Mutating a helical minibinder against Desulfurella PtsN

The site posed a problem of mixed chemistry: a binder had to cover exposed leucine and isoleucine side chains while accommodating the lysines, arginine and polar loop backbone around them. The target was the PTS IIA-like nitrogen-regulatory protein PtsN from Desulfurella, or possibly one domain of it, and the binder was a 70-residue miniprotein. All structures and binding effects described here were predicted by computation, and none was measured.

Target sequence: MNFKDLINQIKDVDVNVVANDKYDLFQKISQSVALKVNVDSSIIYDLLKERELLGSTAIGNGFALPHLKLKDVKSYIGVFVLKAPIDFDSIDDITVSVIFVVLSPSDKPSLQLKTLTFLAKILKKSNVEHFLNKSPQEIKDYLKTLEEDE

Starting binder: DEEERYIRMDALLFRFLQAFMRAKGGGNNKKVVEKMEEVLRRIRKVERKDSEEEKELIKLLREMVEEVEQ

Computed backbone of the complex, before any changes:
């Protein structure tokens, strides 16, 4: 997987998302993802919740990577930028403002691992301020500047 | 079983990612960050048709997490 393959998985960039808490956010994310992958939003929500109950998907510095696997789906990444940060039970005690939701086909188990690690490496060079008060197109353009050598 | 192995790998992965995001690239931490980036490069190059390679990756992730969390 190269940088172009990662960027091509981004199917949604939503800004100014309003959520009261982590699970309210997952409900809203699930509705958006459902439209793109043609799966019932309740299925997506249940899988996001199941993963989160095993431990926070916040990786630190205001970023979180909630993720799920489904059969018979194409790869999907959604970028969701919150209007106001929320508590995500992050180990660094920083509230989350930017969420990258990763949906991967279940018949390619290493694909999700690769996607999550690639995102973390990109996001280590970043901070949430590059996403705040930006349009979806500005965020897409910014993400393209984070290309790294392989 | 296979599901339990995925749950353990996922947990181990996120402990690694959380440590990676916190690590500073300067001073004494430079070598640790370089080792973490090598692990990330190896993961991205994996062509998974061999369970032996998956077992090696789990071992590397565990070793790296243990080193960082000392």
């Amino acid at each position: 997987m190269n940088f172009k393959d990662l960027i091509n998985q981004i199917k949604d960039v939503d800004v100014n998302v309003v959520a009261n808490d982590k699970y309210d956010l997952f409900q809203k994310i699930s509705q958006s993802v459902a439209l793109k992958v043609n799966v019932d939003s309740s299925i997506i929500y249940d899988l996001l919740k199941e993963r989160e109950l095993l431990g926070s998907t916040a990786i630190g510095n205001g970023f979180a990577l909630p993720h799920l696997k489904l059969k018979d789906v194409k790869s999907y990444i959604g970028v969701f930028v919150l209007k106001a940060p929320i508590d995500f039970d992050s180990i660094d005690d920083i509230t989350v403002s930017v969420i990258f939701v990763v949906l991967s086909p279940s018949d390619k188990p290493s694909l999700q691992l690769k996607t999550l690690t690639f995102l973390a490496k990109i996001l280590k060079k970043s901070n949430v301020e590059h996403f705040l008060n930006k349009s979806p197109q500005e965020i897409k353009d910014y993400l393209k500047t984070l290309e790294e050598d392989e | 079983d296979e599901e339990e192995r995925y749950i353990r790998m996922d947990a181990l992965l996120f402990r690694f990612l959380q440590a990676f995001m916190r690590a500073k690239g300067g001073g004494n931490n430079k070598k640790v960050v370089e080792k973490m980036e090598e692990v990330l490069r190896r993961i991205r190059k994996v062509e998974r048709k061999d369970s032996e390679e998956e077992k090696e990756l789990i071992k590397l992730l565990r070793e790296m997490v243990e080193e960082v969390e000392q």

In the starting model, binder helix 1 lay across the target's T57–I59 loop and its helix bearing L113, L116, T117 and A120. Binder helix 2 met that same target helix. Each mutant was made from the incumbent, the best design up to that point, and compared with it.

1. Judged against the starting design, L13Y+L17H+R41D conferred greatly diminished predicted binding. On helix 1, L13 had rested against target L113 and L116, whereas tyrosine reached only T117. H17 hydrogen-bonded to the target I59 backbone but lost leucine's contact with T117. On helix 2, R41D removed a positive charge near target K121 and formed no lasting contact. Poorer nonpolar packing may have outweighed that relief, though no single mutation could be blamed.

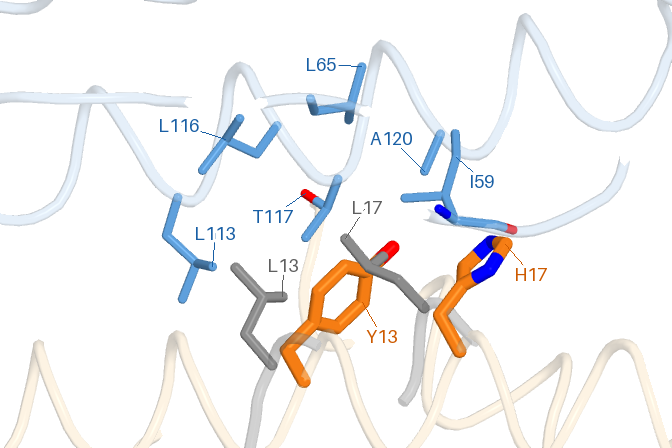
L17H and L13Y near target I59, L113, L116, T117 and A120, with old side chains gray, new ones orange and target residues blue. Throughout, dashed lines are the polar contacts of just the one model drawn; the text counts only contacts that most of the models share.

2. Computed for F14H+Q18L+I43V: weaker binding to the target. F14, in the middle of helix 1, had nestled among target T57, I59, L65, H67 and L116; the smaller, more polar histidine kept only T57. L18 still lay against target I59 and I91 but could not make glutamine's hydrogen bond to the A58 backbone. V43 preserved the contacts of I43. Either helix 1 mutation could have been costly, and the starting design stayed.

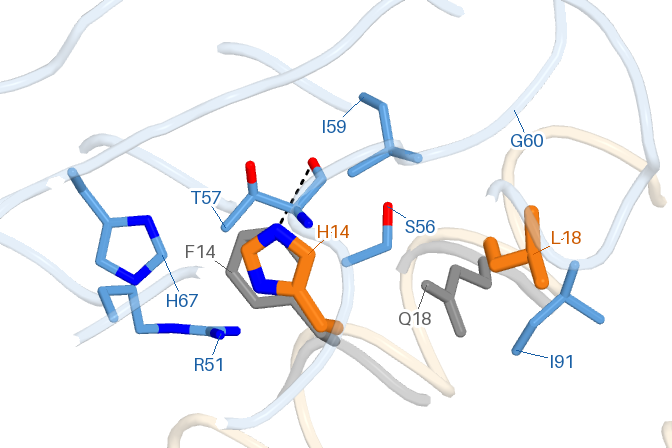
F14H and Q18L beside target T57, I59, H67 and I91.

3. Following M9L+M21I, the modelled complex showed improved binding. L9 only grazed target L113, which methionine had packed against. Near the end of helix 1, I21 kept target I59 and K124, gave up L123 and a backbone hydrogen bond to N61, and settled against G60, N61 and A120. A compact, branched side chain may have suited this spot beside the loop, but the two mutations were not separated. This mutant became the incumbent.

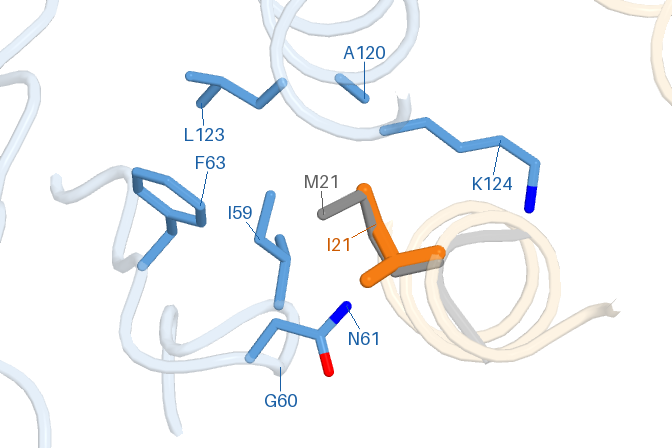
M21I among target I59, G60, N61, A120, L123 and K124.

4. L13Q had a marked consequence for predicted complex formation: a large loss. Leucine had covered target L113 and L116, and an amide would plausibly be a poorer partner for them in this design. The mutant could not be placed on the target with confidence, however, so no new contacts were available to test that reading. It was discarded.

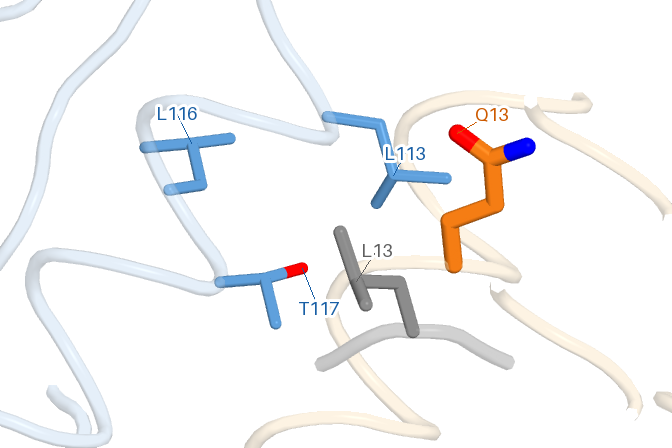
L13Q with target L113, L116 and T117.

5. One would expect the I7Q+L60I variant to bind far more weakly than the incumbent. Early in helix 1, I7 had only brushed target L54, and glutamine actually packed against it. Position 60, on binder helix 3, had no persistent target contact with either side chain. The contacts did not explain the loss, and neither mutation was kept.

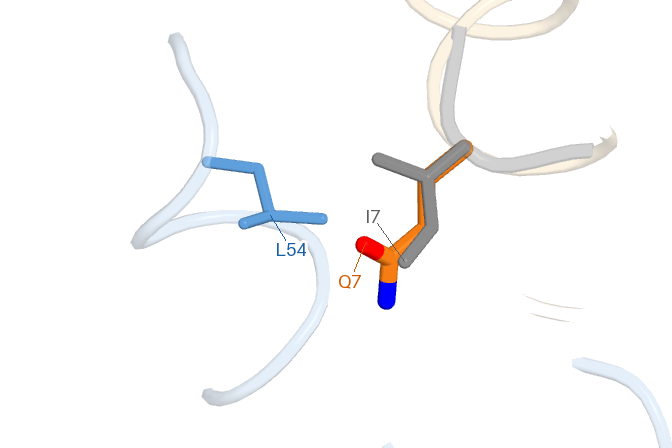
I7Q next to target L54.

6. Against the incumbent, A11L conferred diminished predicted binding. Alanine on helix 1 had made no stable contact, while the longer leucine reached target L54. Elsewhere, binder Y6 exchanged target K69 and a hydrogen bond to Q112 for contact with P109, and binder E37 lost its salt bridge to K121. Those losses may have offset the added nonpolar contact, and the incumbent stood.

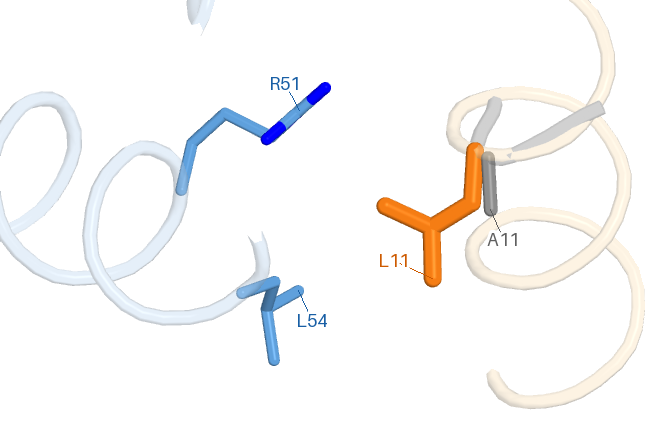
A11L near target R51 and L54.

7. Computed for A11L+Q18K: weaker binding than the incumbent. L11 again met target L54. K18 retained glutamine's packing on target I59 and I91 and moved the backbone hydrogen bond from A58 to S56, as lysine's long aliphatic stem and terminal donor allow. Binder E53 gained a salt bridge to target K114, but the one from E37 to K121 again disappeared. The pair was not adopted.

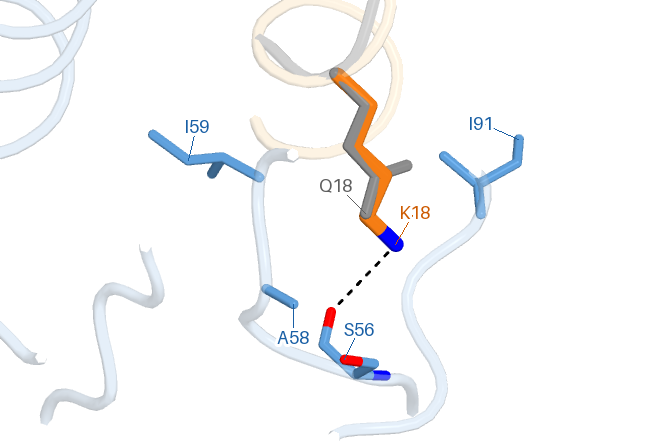
Q18K beside target S56, A58, I59 and I91.

8. Following R22M, the complex showed severely impaired binding in the prediction. At the end of helix 1, methionine kept arginine's contact with target I91 and added D92. Removing a positive charge near that aspartate may have hurt, although no salt bridge to it had been seen. The E37 bridge to target K121 was lost too, but the contacts hardly accounted for so large a drop. R22 stayed.

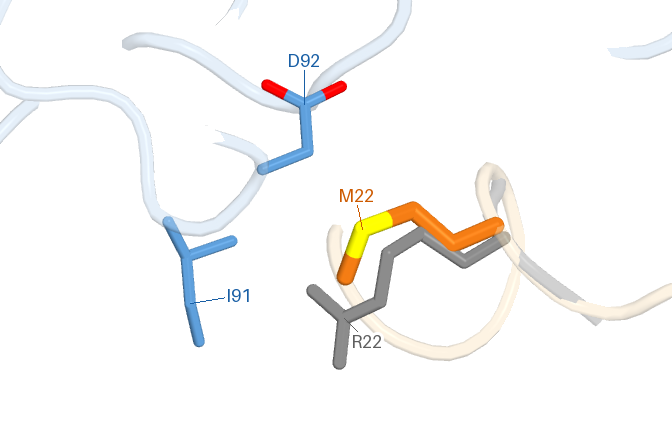
R22M with target I91 and D92.

9. For A11L+Q18K+L57M, the computed consequence for complex formation was a gain. L11 and K18 made the same contacts as in mutant 7, so the helix 3 mutation L57M was what distinguished the outcomes. Yet leucine there had scarcely reached target L113, and methionine held no stable contact in this model. Binder E47 gained a salt bridge to target K114, and L11 aside, the new packing came from F20 on target A120 and I21 on L123. An indirect effect through the binder's helix packing was possible but unproven. All three mutations passed into the new incumbent.

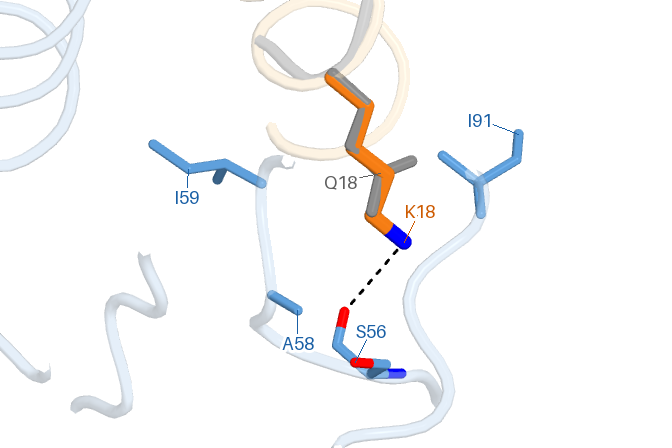
Q18K, as modelled in mutant 9, with target S56, A58, I59 and I91.

10. The K24F variant would be expected to bind much more weakly than the incumbent. Neither side chain, in the loop after helix 1, held a contact with the target. Nevertheless the binder shifted: F14 lost target L116, and L17 lost L116 and T117. An aromatic ring in a presumably exposed loop may have disturbed the binder's own geometry. K24 was retained.

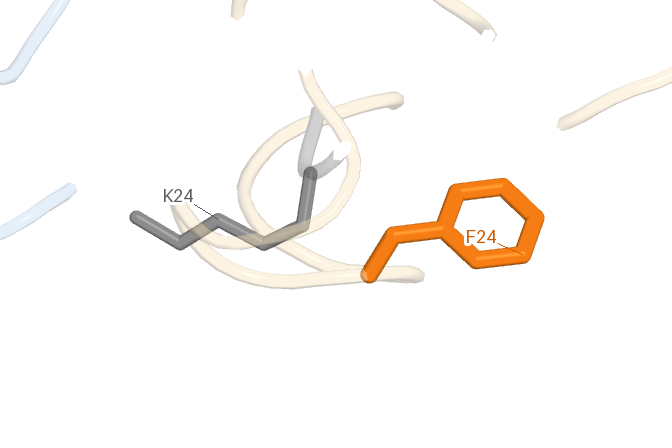
K24F, with the old binder laid onto the new pose and no target residue near enough to draw.

11. Judged against the incumbent, F14M+E47D conferred essentially no change in predicted binding. M14 kept target T57 and H67 but no longer reached I59, L65 or L116. In the loop after helix 2, D47 preserved the salt bridge to target K114. The ring's broad contacts thus seemed dispensable when a flexible nonpolar side chain took its place. The incumbent was unchanged.

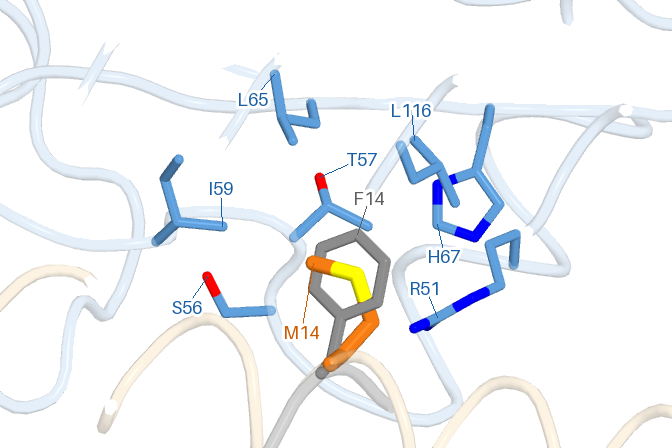
F14M among target T57, I59, L65, H67 and L116.

12. Computed for L13Q on this incumbent: about the same binding. Leucine had packed against target L113, L116 and T117. Glutamine stayed against L113 and hydrogen-bonded to both its backbone and T117, which may have repaid the lost packing. The contrast with mutant 4 suggested that the mutations from mutant 9 had made the interface more tolerant here. L13 was kept.

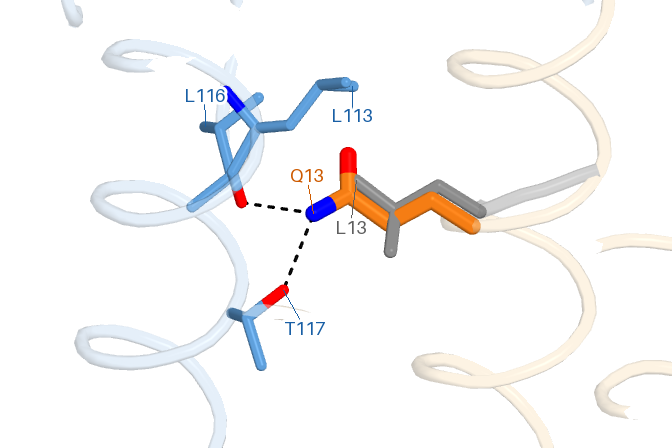
L13Q, as modelled in mutant 12, beside target L113, L116 and T117.

13. Following L17G+F20L, the modelled complex showed greatly impaired binding. Glycine gave up all of leucine's packing on target L116, T117 and A120, and is also a poor helix former. F20 had spanned target A120, K121 and K124, whereas leucine merely skimmed K124. The binder moved, and L13 and F14 lost contacts too. Stripping bulk from successive turns of helix 1 probably unseated it, with each mutation's share unknown. Both were rejected.

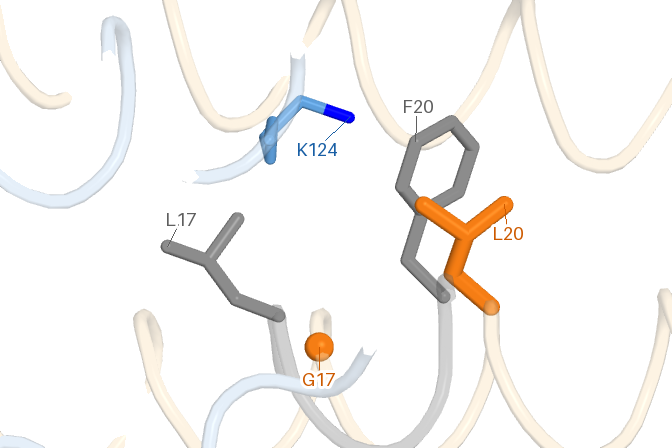
L17G and F20L near target K124, with the old binder laid onto the new pose.

14. The predicted consequence of I43H for complex formation was a loss. Isoleucine on helix 2 had lain against target L113 and T117, while histidine found no lasting partner. The binder repositioned, taking L11 off target L54 and L13 off L113 and T117. Since valine had preserved the local contacts in mutant 2, this position appeared to prefer an aliphatic side chain to a polar ring. I43 stayed.

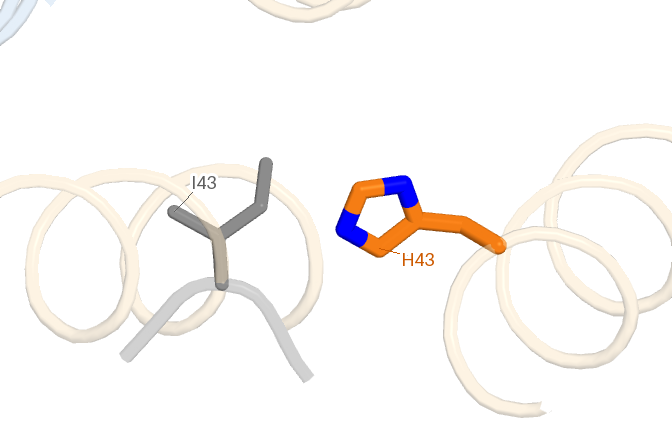
I43H, with the old binder laid onto the new pose and no target residue within drawing range.

15. One would expect F14M+E47K to bind about as tightly as the incumbent. M14 again contacted only target T57 and H67. The charge reversal at binder position 47 abolished the salt bridge to target K114, leaving a glancing contact. Because mutant 11 had kept that bridge and fared alike, this probably solvent-exposed pair seemed to contribute little. Neither mutation was carried forward.

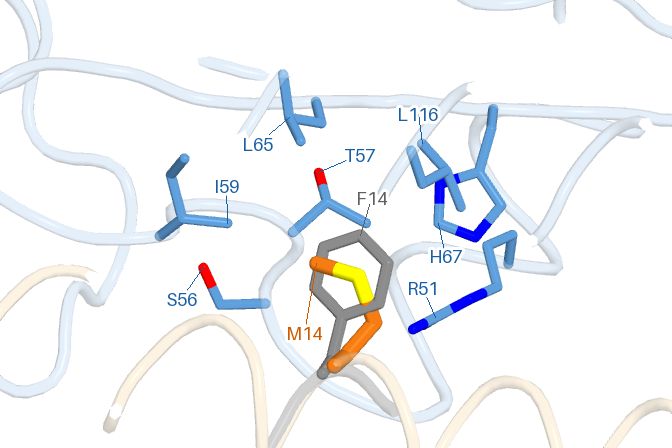
F14M, as modelled in mutant 15, near target T57, H67 and L116.

16. Relative to the incumbent, F20Y conferred improved predicted binding. Tyrosine remained against target K121 and K124 but lost phenylalanine's contact with A120 and the backbone hydrogen bond to K124. Binder L17 and I21 also shed contacts. A ring can lie along lysine stems while its hydroxyl stays hydrated, which may have suited this polar edge, but no new contact explained the gain. F20Y was adopted.

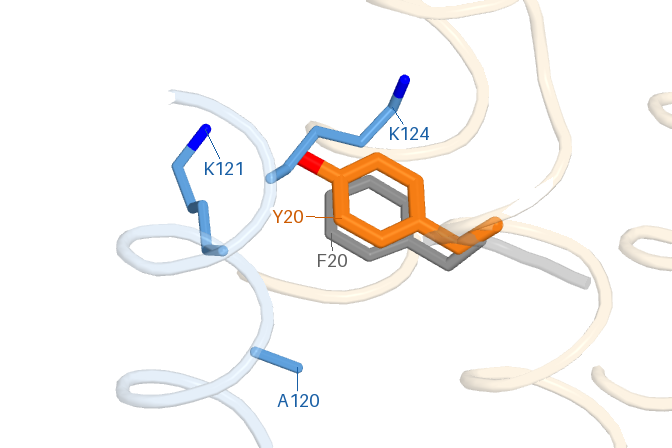
F20Y with target A120, K121 and K124.

Mutant 16 was the best design overall. It carried M9L+A11L+Q18K+F20Y+M21I+L57M and was predicted to bind far better than the start.

Final binder: DEEERYIRLDLLLFRFLKAYIRAKGGGNNKKVVEKMEEVLRRIRKVERKDSEEEKEMIKLLREMVEEVEQ

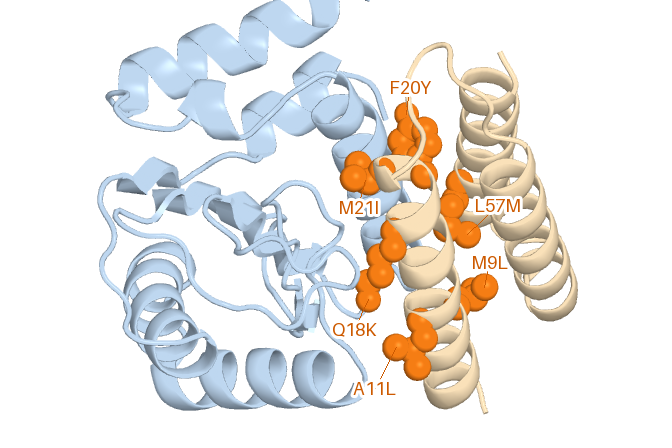
The whole final complex, with the target pale blue, the binder pale orange and side chains that differ from the start as orange spheres.

The final interface was modelled with confidence. Helix 1 still dominated, but helix 3 now supplied the supporting contacts in place of helix 2. Binder M57, L60, L61 and M64 clustered around target T117, while binder E56 and E67 formed salt bridges to target K114 and K121. Because the earlier models differed, the identity of the supporting helix was less certain than the role of helix 1.

For this target, the predictions favored a largely nonpolar stripe along binder helix 1: leucines at 9, 13 and 17 facing target L113 and A120, phenylalanine or methionine at 14 by T57 and H67, and isoleucine at 21 against the I59–N61 loop. Glutamine at 13 was tolerated only in the later background. At the margins, the favored design had tyrosine at 20 along target K121 and K124, a long hydrogen-bond donor at 18 for the loop backbone, and D10, never varied, paired with target R51 and H67. Leucine at 11 and lysine at 18 were favored only alongside methionine at 57. The predictions argued against shrinking 17 and 20 together, putting histidine at 43, or making R22 or K24 hydrophobic, and an added contact alone was no reliable sign of improvement.